Mutating a nanobody against an SRPBCC family protein

An acidic protein surface with nonpolar patches poses a chemical problem. Its carboxylates can pair with basic side chains, but water competes for those charges, while its nonpolar groups need a partner of matching shape. A binder has to balance the two within a few short loops. The target here is an SRPBCC family protein from Chloroflexota, possibly a single domain of it, and the binder is a 114-residue nanobody.

Target sequence: MAGTISASETIDRPADEVWAVLTDWPNAVHWMNGIESMSIDGETVEGARVHFFTRGRDRESVVVRCEPGRSVTLRSQQGGVTADYRYSIEQAAESSCVVRLEAECQFTGLQYLLLGPLIRFAIRRTDGGQIAALKRMIEEGG

Starting nanobody: QVQLVESGGGLVQAEGSLRLSCLVSGDVDSLRLVGWYRQAPGKQREFVARIVGRNIKRYADSVRGRFTISKDNSKKTLYLQMGSLQPEDTAVYYCRLYYGEPYWGQGTQVTVSS

The predicted pose of the binder on its target:
């Protein structure tokens, strides 16, 4: 599952605070590269739709797994490309936790034999630093 | 241009109460990462209280049970209700907002006499 991005950071805040920031999707514009707006339909639960605007286009992902306070996986699908972003939080100490992002792409169609590596590179370049940015926002914001 | 203006400070006797307000002006649609800090003379600025995300509140150990943080998004105002004040609470109190980058107010003086 993890292949395109595997990143982690220790954040010097309790896990419930980090979860609250992570799942406050409108705030994602401040830690996700290239996102101009982001929102979710209702609560962050399995099946919920996440809307975001990037590079002049409306995009959508779906929460395909959610363990409240622990993990959430967002799935985006465009053409033959499916991308899963799994965010997880593990309590480390009373006032710290480890946050991970594991992102993986799946390709359907022979045209992706050549395009797949380029798509993975673009994703890694765009989103590989998300968790470091989240850490900076949380620790510098509070 | 985001600006934060604190008010409500002053001189109060020990065991007294004060309510601080912080008015946020500028192009901010909601108060999401907000808090209060304080700085006593000759000391570093320290955390007092914060609101994270929708409604999680955190307090420094030294003020837990005595102070209450709250906000009113429609008025773009952050509050700190301070009770059971002690001389060691004497400091300049600052409000803080993160909105793309951190913003600080100018501070309001709270002085607690013994």
């Amino acid at each position: 599952m993890a292949g395109t991005i595997s990143a982690s950071e220790t954040i010097d805040r309790p896990a419930d605070e980090v979860w609250a920031v992570l799942t406050d999707w409108p705030n994602a514009v401040h830690w996700m590269n290239g996102i101009e707006s982001m929102s979710i339909d209702g609560e962050t639960v399995e099946g919920a739709r996440v809307h975001f605007f990037t590079r002049g286009r409306d995009r959508e992902s779906v929460v395909v797994r959610c363990e409240p306070g622990r993990s959430v996986t967002l799935r985006s699908q465009q053409g033959g490309v499916t991308a899963d972003y799994r965010y997880s939080i593990e309590q480390a100490a009373e006032s710290s936790c480890v946050v991970r992002l594991e992102a993986e792409c799946q390709f359907t169609g022979l045209q992706y034999l050549l395009l797949g590596p380029l798509i993975r590179f673009a994703i890694r370049r765009t989103d590989g630093g998300q968790i470091a940015a989240l850490k900076r926002m949380i620790e510098e914001g509070g | 241009q985001v600006q934060l203006v604190e008010s409500g400070g002053g001189l109060v006797q020990a065991e007294g109460s004060l309510r601080l307000s912080c008015l946020v002006s500028g192009d901010v649609d909601s108060l999401r990462l907000v808090g209060w800090y304080r700085q006593a003379p000759g000391k570093q600025r320290e955390f007092v209280a914060r609101i994270v995300g929708r409604n999680i509140k955190r307090y420094a150990d030294s003020v837990r049970g005595r102070f209450t943080i709250s906000k009113d998004n429609s008025k773009k105002t952050l509050y700190l209700q301070m009770g059971s004040l002690q001389p060691e609470d004497t400091a300049v109190y600052y409000c803080r907002l993160y909105y793309g980058e951190p913003y600080w107010g100018q501070g309001t003086q709270v002085t607690v006499s013994s």

Residues are numbered sequentially along each chain, not by an antibody scheme. All structures and affinity changes here are predictions, with no experiment behind them.

In the starting model, the nanobody's CDR1 offers R32 to target D24. In CDR2, R50, R54 and R58 form salt bridges with the target, while V52 and I56 rest against the helix carrying target E17. CDR3 reaches target H30 and the C-terminal stretch from M137 to G141. Below, mutations always belong to the nanobody, and each mutant is built from and compared with the best design so far.

1. L33K, R50H, V52R and R96Q give a much lower predicted affinity. The mutant has no reliable modelled pose, so only the old contacts can guide us. R50 loses the side chain that pairs with target E17, and R96 in CDR3 the one that hydrogen-bonds to the target's E140 backbone. L33 and V52 become long and charged, the former beside nonpolar target V21 and M137. Any of these could be costly.

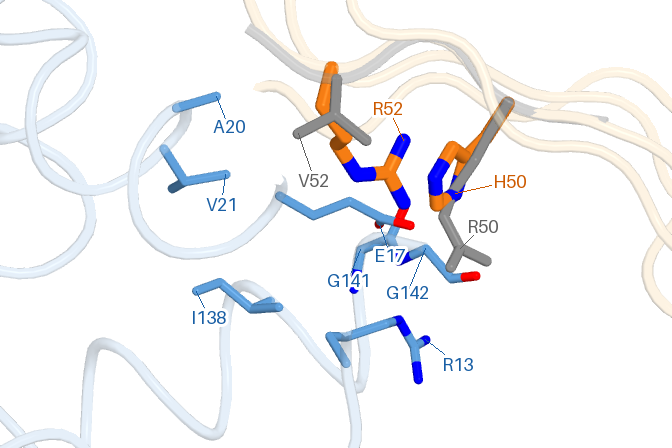
R50H and V52R overlaid on the earlier pose near target R13, E17 and V21, with old side chains gray, new ones orange and target residues blue. Throughout, dashed lines are the polar contacts of just the one model drawn; some don't hold up in repeat predictions, and the text doesn't count them.

2. With R54N and I56A, both in CDR2, predicted affinity is far lower. R54 normally bridges to target E43, and I56 covers target D16, E17 and A20. Asparagine has no charge and alanine little bulk, so two supports may go at once, although the new complex is too uncertain to check.

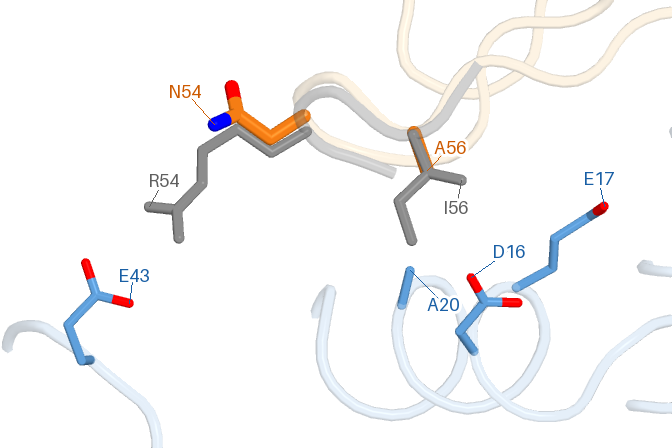
I56A and R54N overlaid on the earlier pose, with target D16, E17, A20 and E43.

3. Pairing N55D with I56A also lowers predicted affinity sharply, and no dependable pose emerges. N55 has no lasting target contact to lose. The likely costs are the smaller side chain at 56 and an added negative charge in a loop facing target D16 and E17.

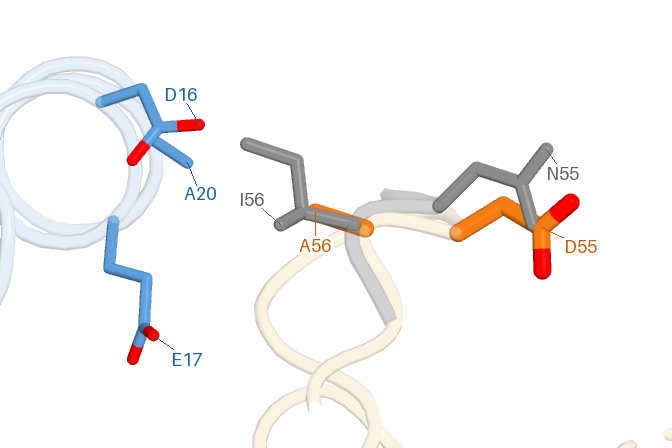
I56A and N55D overlaid on the earlier pose, beside target D16, E17 and A20.

4. For R32I, I56H, R96Q and Y99N, predicted affinity is much lower. The mutations remove the salt bridge to target D24, the arginine reaching target E140 and a tyrosine that grazes target H30, and they put a polar ring at 56. All three loops change and the placement is uncertain, so no single cause stands out.

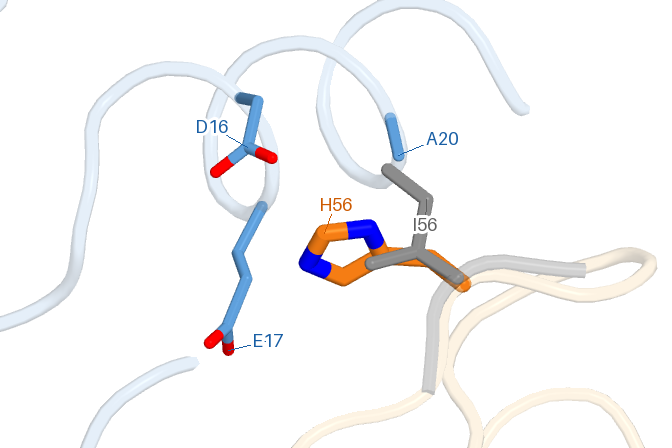
I56H overlaid on the earlier pose, next to target D16, E17 and A20.

5. R50T with I56N brings a large fall in predicted affinity, without a trustworthy pose. R50 sits close to the like-charged target R13, and threonine would relieve that repulsion. However, it is too short and uncharged to replace the arginine's links to target E17 and the G142 backbone. Asparagine also makes the contact at 56 polar.

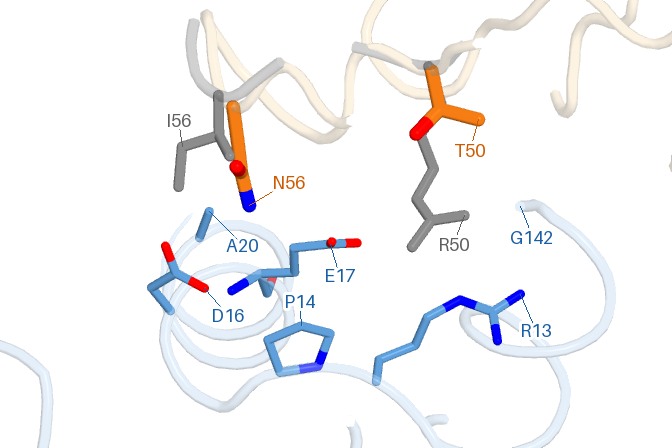
I56N and R50T overlaid on the earlier pose, among target R13, D16, E17 and G142.

6. R50G and V52T leave predicted affinity far lower. Glycine removes the side chain at 50 entirely, while threonine keeps valine's shape but swaps a methyl for a hydroxyl. Both old residues touch target E17, so a weaker hold there is plausible, though the model cannot place this mutant securely.

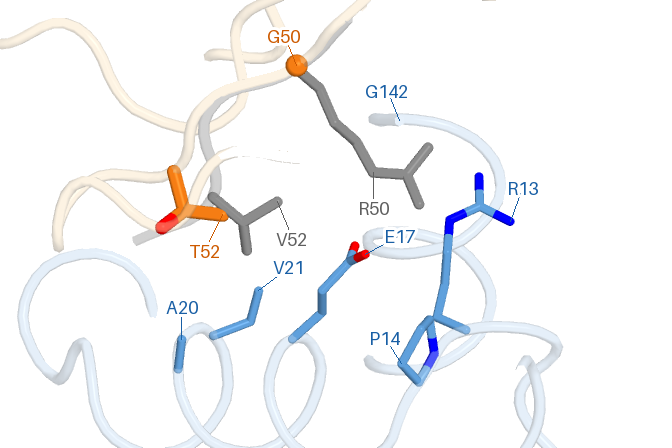
R50G and V52T overlaid on the earlier pose, with target R13, E17 and V21.

7. Predicted affinity is lower with R50E and V52K. In principle, glutamate could pair with target R13 and lysine with target E17. Yet no convincing pose supports that exchange, and the new glutamate may instead be repelled by E17. The starting nanobody remains the best design so far.

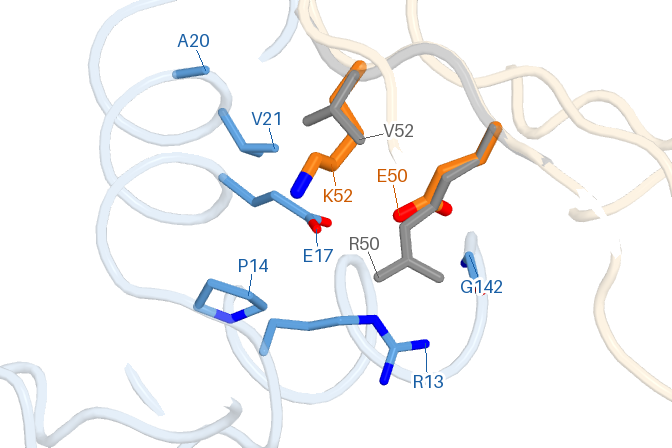
V52K and R50E overlaid on the earlier pose, near target R13, P14 and E17.

8. R32F, L33I, N55D and I56A give a much higher predicted affinity. F32 gives up the salt bridge to target D24 and lays its ring against target V21, N27, H30 and M137, plausibly shielding nonpolar surface from water. I33 settles against target G141, which leucine only brushed. A56 keeps contact with target E17, and D55 just reaches target A20. Elsewhere, S30 gains a hydrogen bond to target N27, R54 a backbone-to-backbone hydrogen bond with A20, and R58 a contact with P14.

Mutant 3 carries the same N55D and I56A, so the difference between the two lies in the CDR1 pair, though F32 and I33 cannot be credited separately. All four mutations are carried forward.

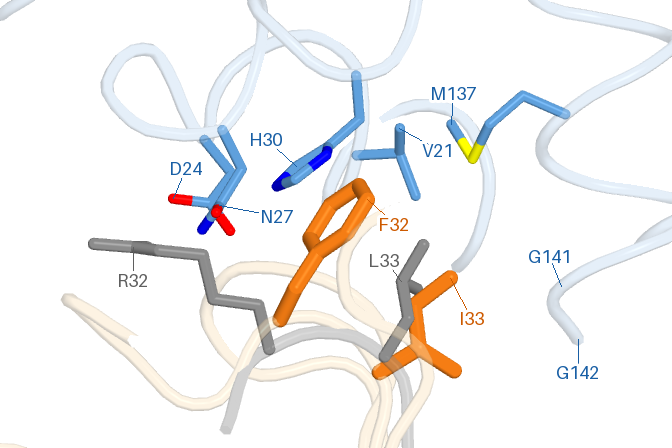
R32F and L33I with target V21, D24, N27, H30, M137 and G141.

9. After F32L and Y98R, predicted affinity is much lower. L32 touches target V21, D24 and N27 but misses H30 and M137. R98 in CDR3 lies against target E140, leaving the tyrosine's place on M137 and G141. The new hydrogen bonds from S30 and R54 also vanish. A few gained contacts evidently do not compensate, which suggests that aromatic cover over target M137 matters.

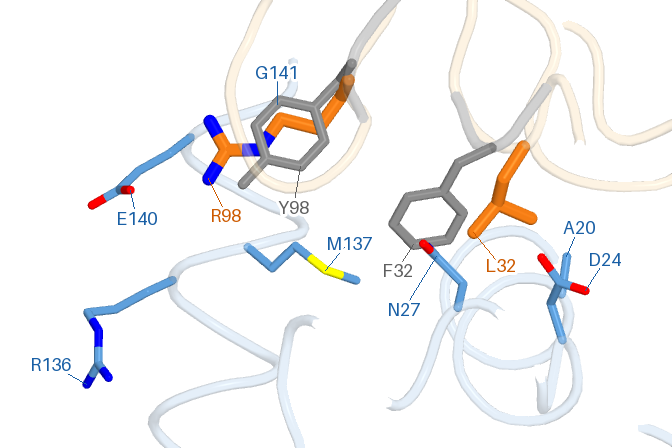
F32L and Y98R with target D24, N27, M137, E140 and G141.

10. D29S with R54N raises predicted affinity. N54 gives up the salt bridge to target E43, keeps the backbone hydrogen bond to A20 and the contact with D24, and now also nestles against A20. The shorter side chain may suit this helix face better. Position 29 in CDR1 has no persistent contact either way, though losing its negative charge could help near an acidic target. R58 loses some packing against target E17 but keeps that salt bridge. Both mutations join the best design so far. R54N is also in mutant 2, so its value may depend on the surrounding residues.

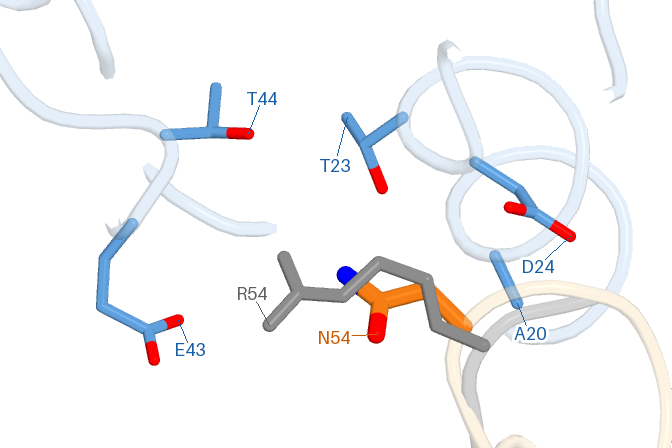
R54N with target A20, T23, D24 and E43.

11. S30Y, R50K, Y98K and G100P send predicted affinity far lower and leave the pose in doubt. Tyrosine is unlikely to reproduce the short hydrogen bond from S30 to target N27. The lysines alter the salt bridge to target E17 and remove the ring on M137. Proline stiffens the backbone, and lacks an amide hydrogen, just where G100 hydrogen-bonds to target H30.

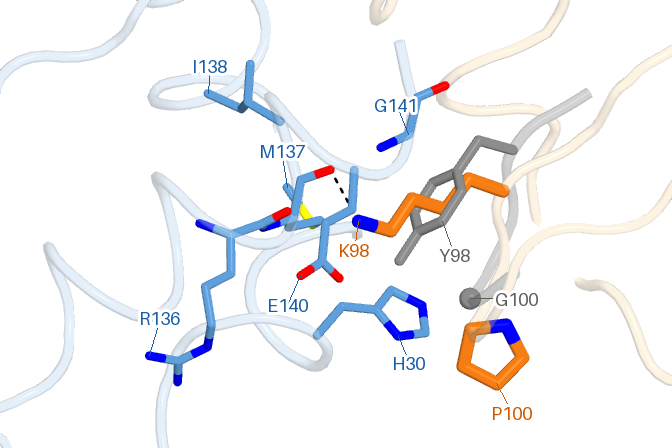
Y98K and G100P with target H30, M137, E140 and G141.

12. The combination of F32Y, R50S, R58D and Y99S has a much lower predicted affinity, with no credible pose. Both arginines that pair with target E17 are gone, and one becomes an acid that could repel it. Y99 also loses the ring that meets target H30. Amid such changes, the extra hydroxyl at 32 cannot be judged.

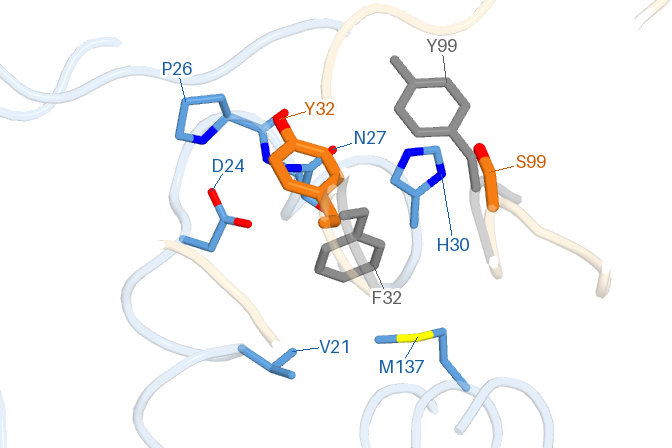
F32Y and Y99S overlaid on the earlier pose, with target V21, N27, H30 and M137.

13. With I33F, N54R, Y98W and Y99D, predicted affinity drops steeply. Some contacts grow: F33 reaches target I138 and G141 as well as G142, W98 adds H30, and D99 trades ring contact with H30 for a hydrogen bond. Nanobody Y37 and R96 bond to the backbone of target G142 and E140. However, R54 only skims target E43 and loses the hold on A20, while S30 lets go of N27 and F32 of H30. The larger rings may shift the nanobody out of its closer fit.

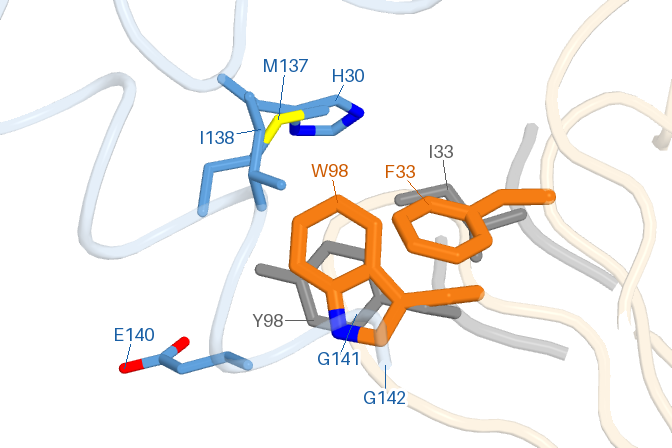
Y98W and I33F with target H30, M137, I138, G141 and G142.

14. F32N and N54G make predicted affinity much lower. A small amide cannot cover the phenylalanine's broad patch between target V21 and M137. Glycine could keep the backbone bond to target A20, but it has no side chain and may loosen the loop. These remain inferences, since the mutant has no well-defined pose.

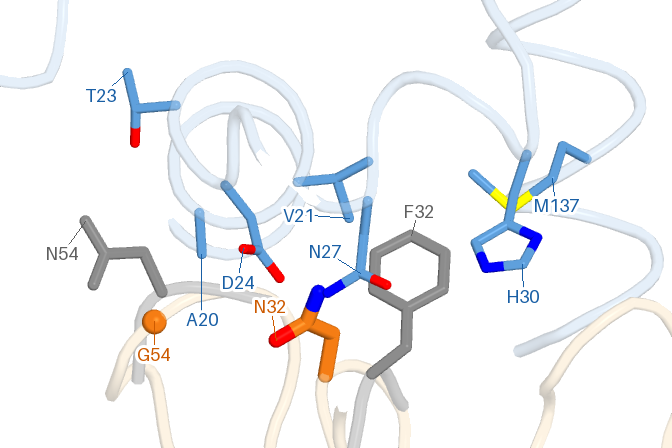
F32N and N54G overlaid on the earlier pose, with target A20, V21, D24 and M137.

15. Predicted affinity is far lower for N54G, R58K, Y98L and G100R, again with an unreliable pose. Lysine and leucine keep the charge at 58 and the nonpolar character at 98, but may fit less well against target E17 and M137. Position 54 loses its side chain, and arginine adds bulk where the backbone at 100 meets target H30.

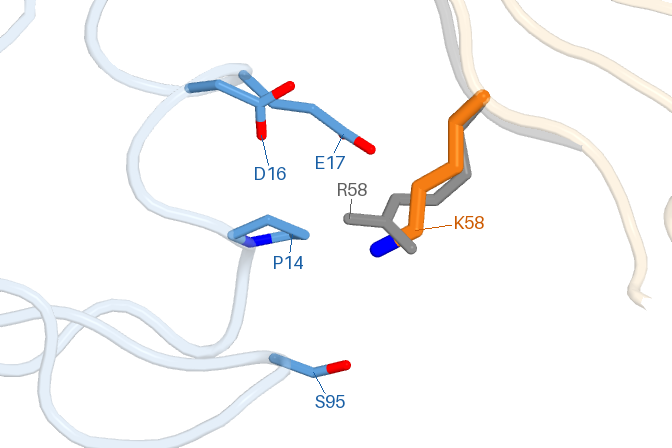
R58K overlaid on the earlier pose, near target P14, D16 and E17.

16. A56E and G100S result in a much lower predicted affinity. Glutamate puts a negative charge where alanine touches target E17, close to D16. Serine may restrict the backbone shape that lets G100 bond to target H30. Repulsion is the simpler explanation, but the pose is unresolved and neither mutation is tested alone.

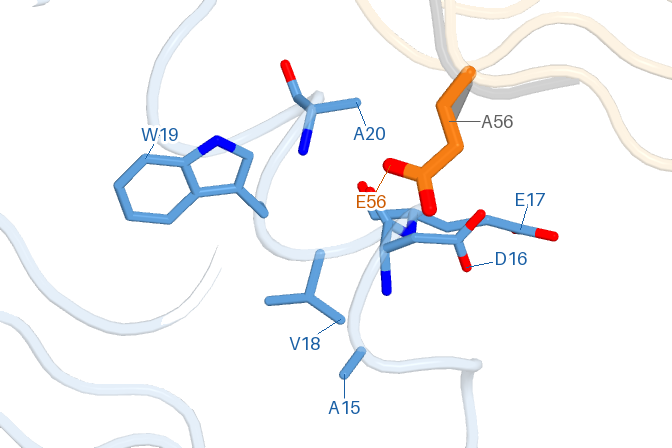
A56E overlaid on the earlier pose, beside target D16, E17 and A20.

The best design overall is mutant 10, which carries D29S, R32F, L33I, R54N, N55D and I56A. Its predicted affinity is much higher than that of the starting nanobody, and its interface is modelled with confidence.

Final nanobody: QVQLVESGGGLVQAEGSLRLSCLVSGDVSSLFIVGWYRQAPGKQREFVARIVGNDAKRYADSVRGRFTISKDNSKKTLYLQMGSLQPEDTAVYYCRLYYGEPYWGQGTQVTVSS

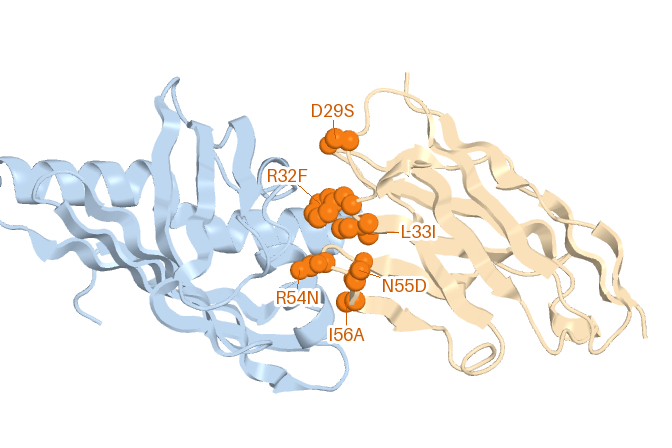
The final complex, with the target pale blue, the nanobody pale orange and side chains that differ from the start as orange spheres.

The predictions favor a binder that covers this target's nonpolar patch with rings and concentrates positive charge on target E17. The rings are F32 across target V21, H30 and M137, Y98 on M137 and G141, and Y99 on H30, with a compact I33 at the target's C-terminus. R50 and R58 supply the charge, flanked by small nonpolar V52 and A56. Hydrogen bonds complete the fit: S30 to target N27, the N54 backbone to A20, R96 to the G141 backbone and the G100 backbone to H30.

The same predictions argue against acids facing target E17, replacing either arginine there, shrinking the rings at 32 and 98, enlarging 33 and 98 together, or giving up glycine at 100. Because every mutant combines mutations, these preferences apply more firmly to groups than to single residues. Salt bridges need not all be kept: the favored design does without those to target D24 and E43 and makes closer contact with the helical surface.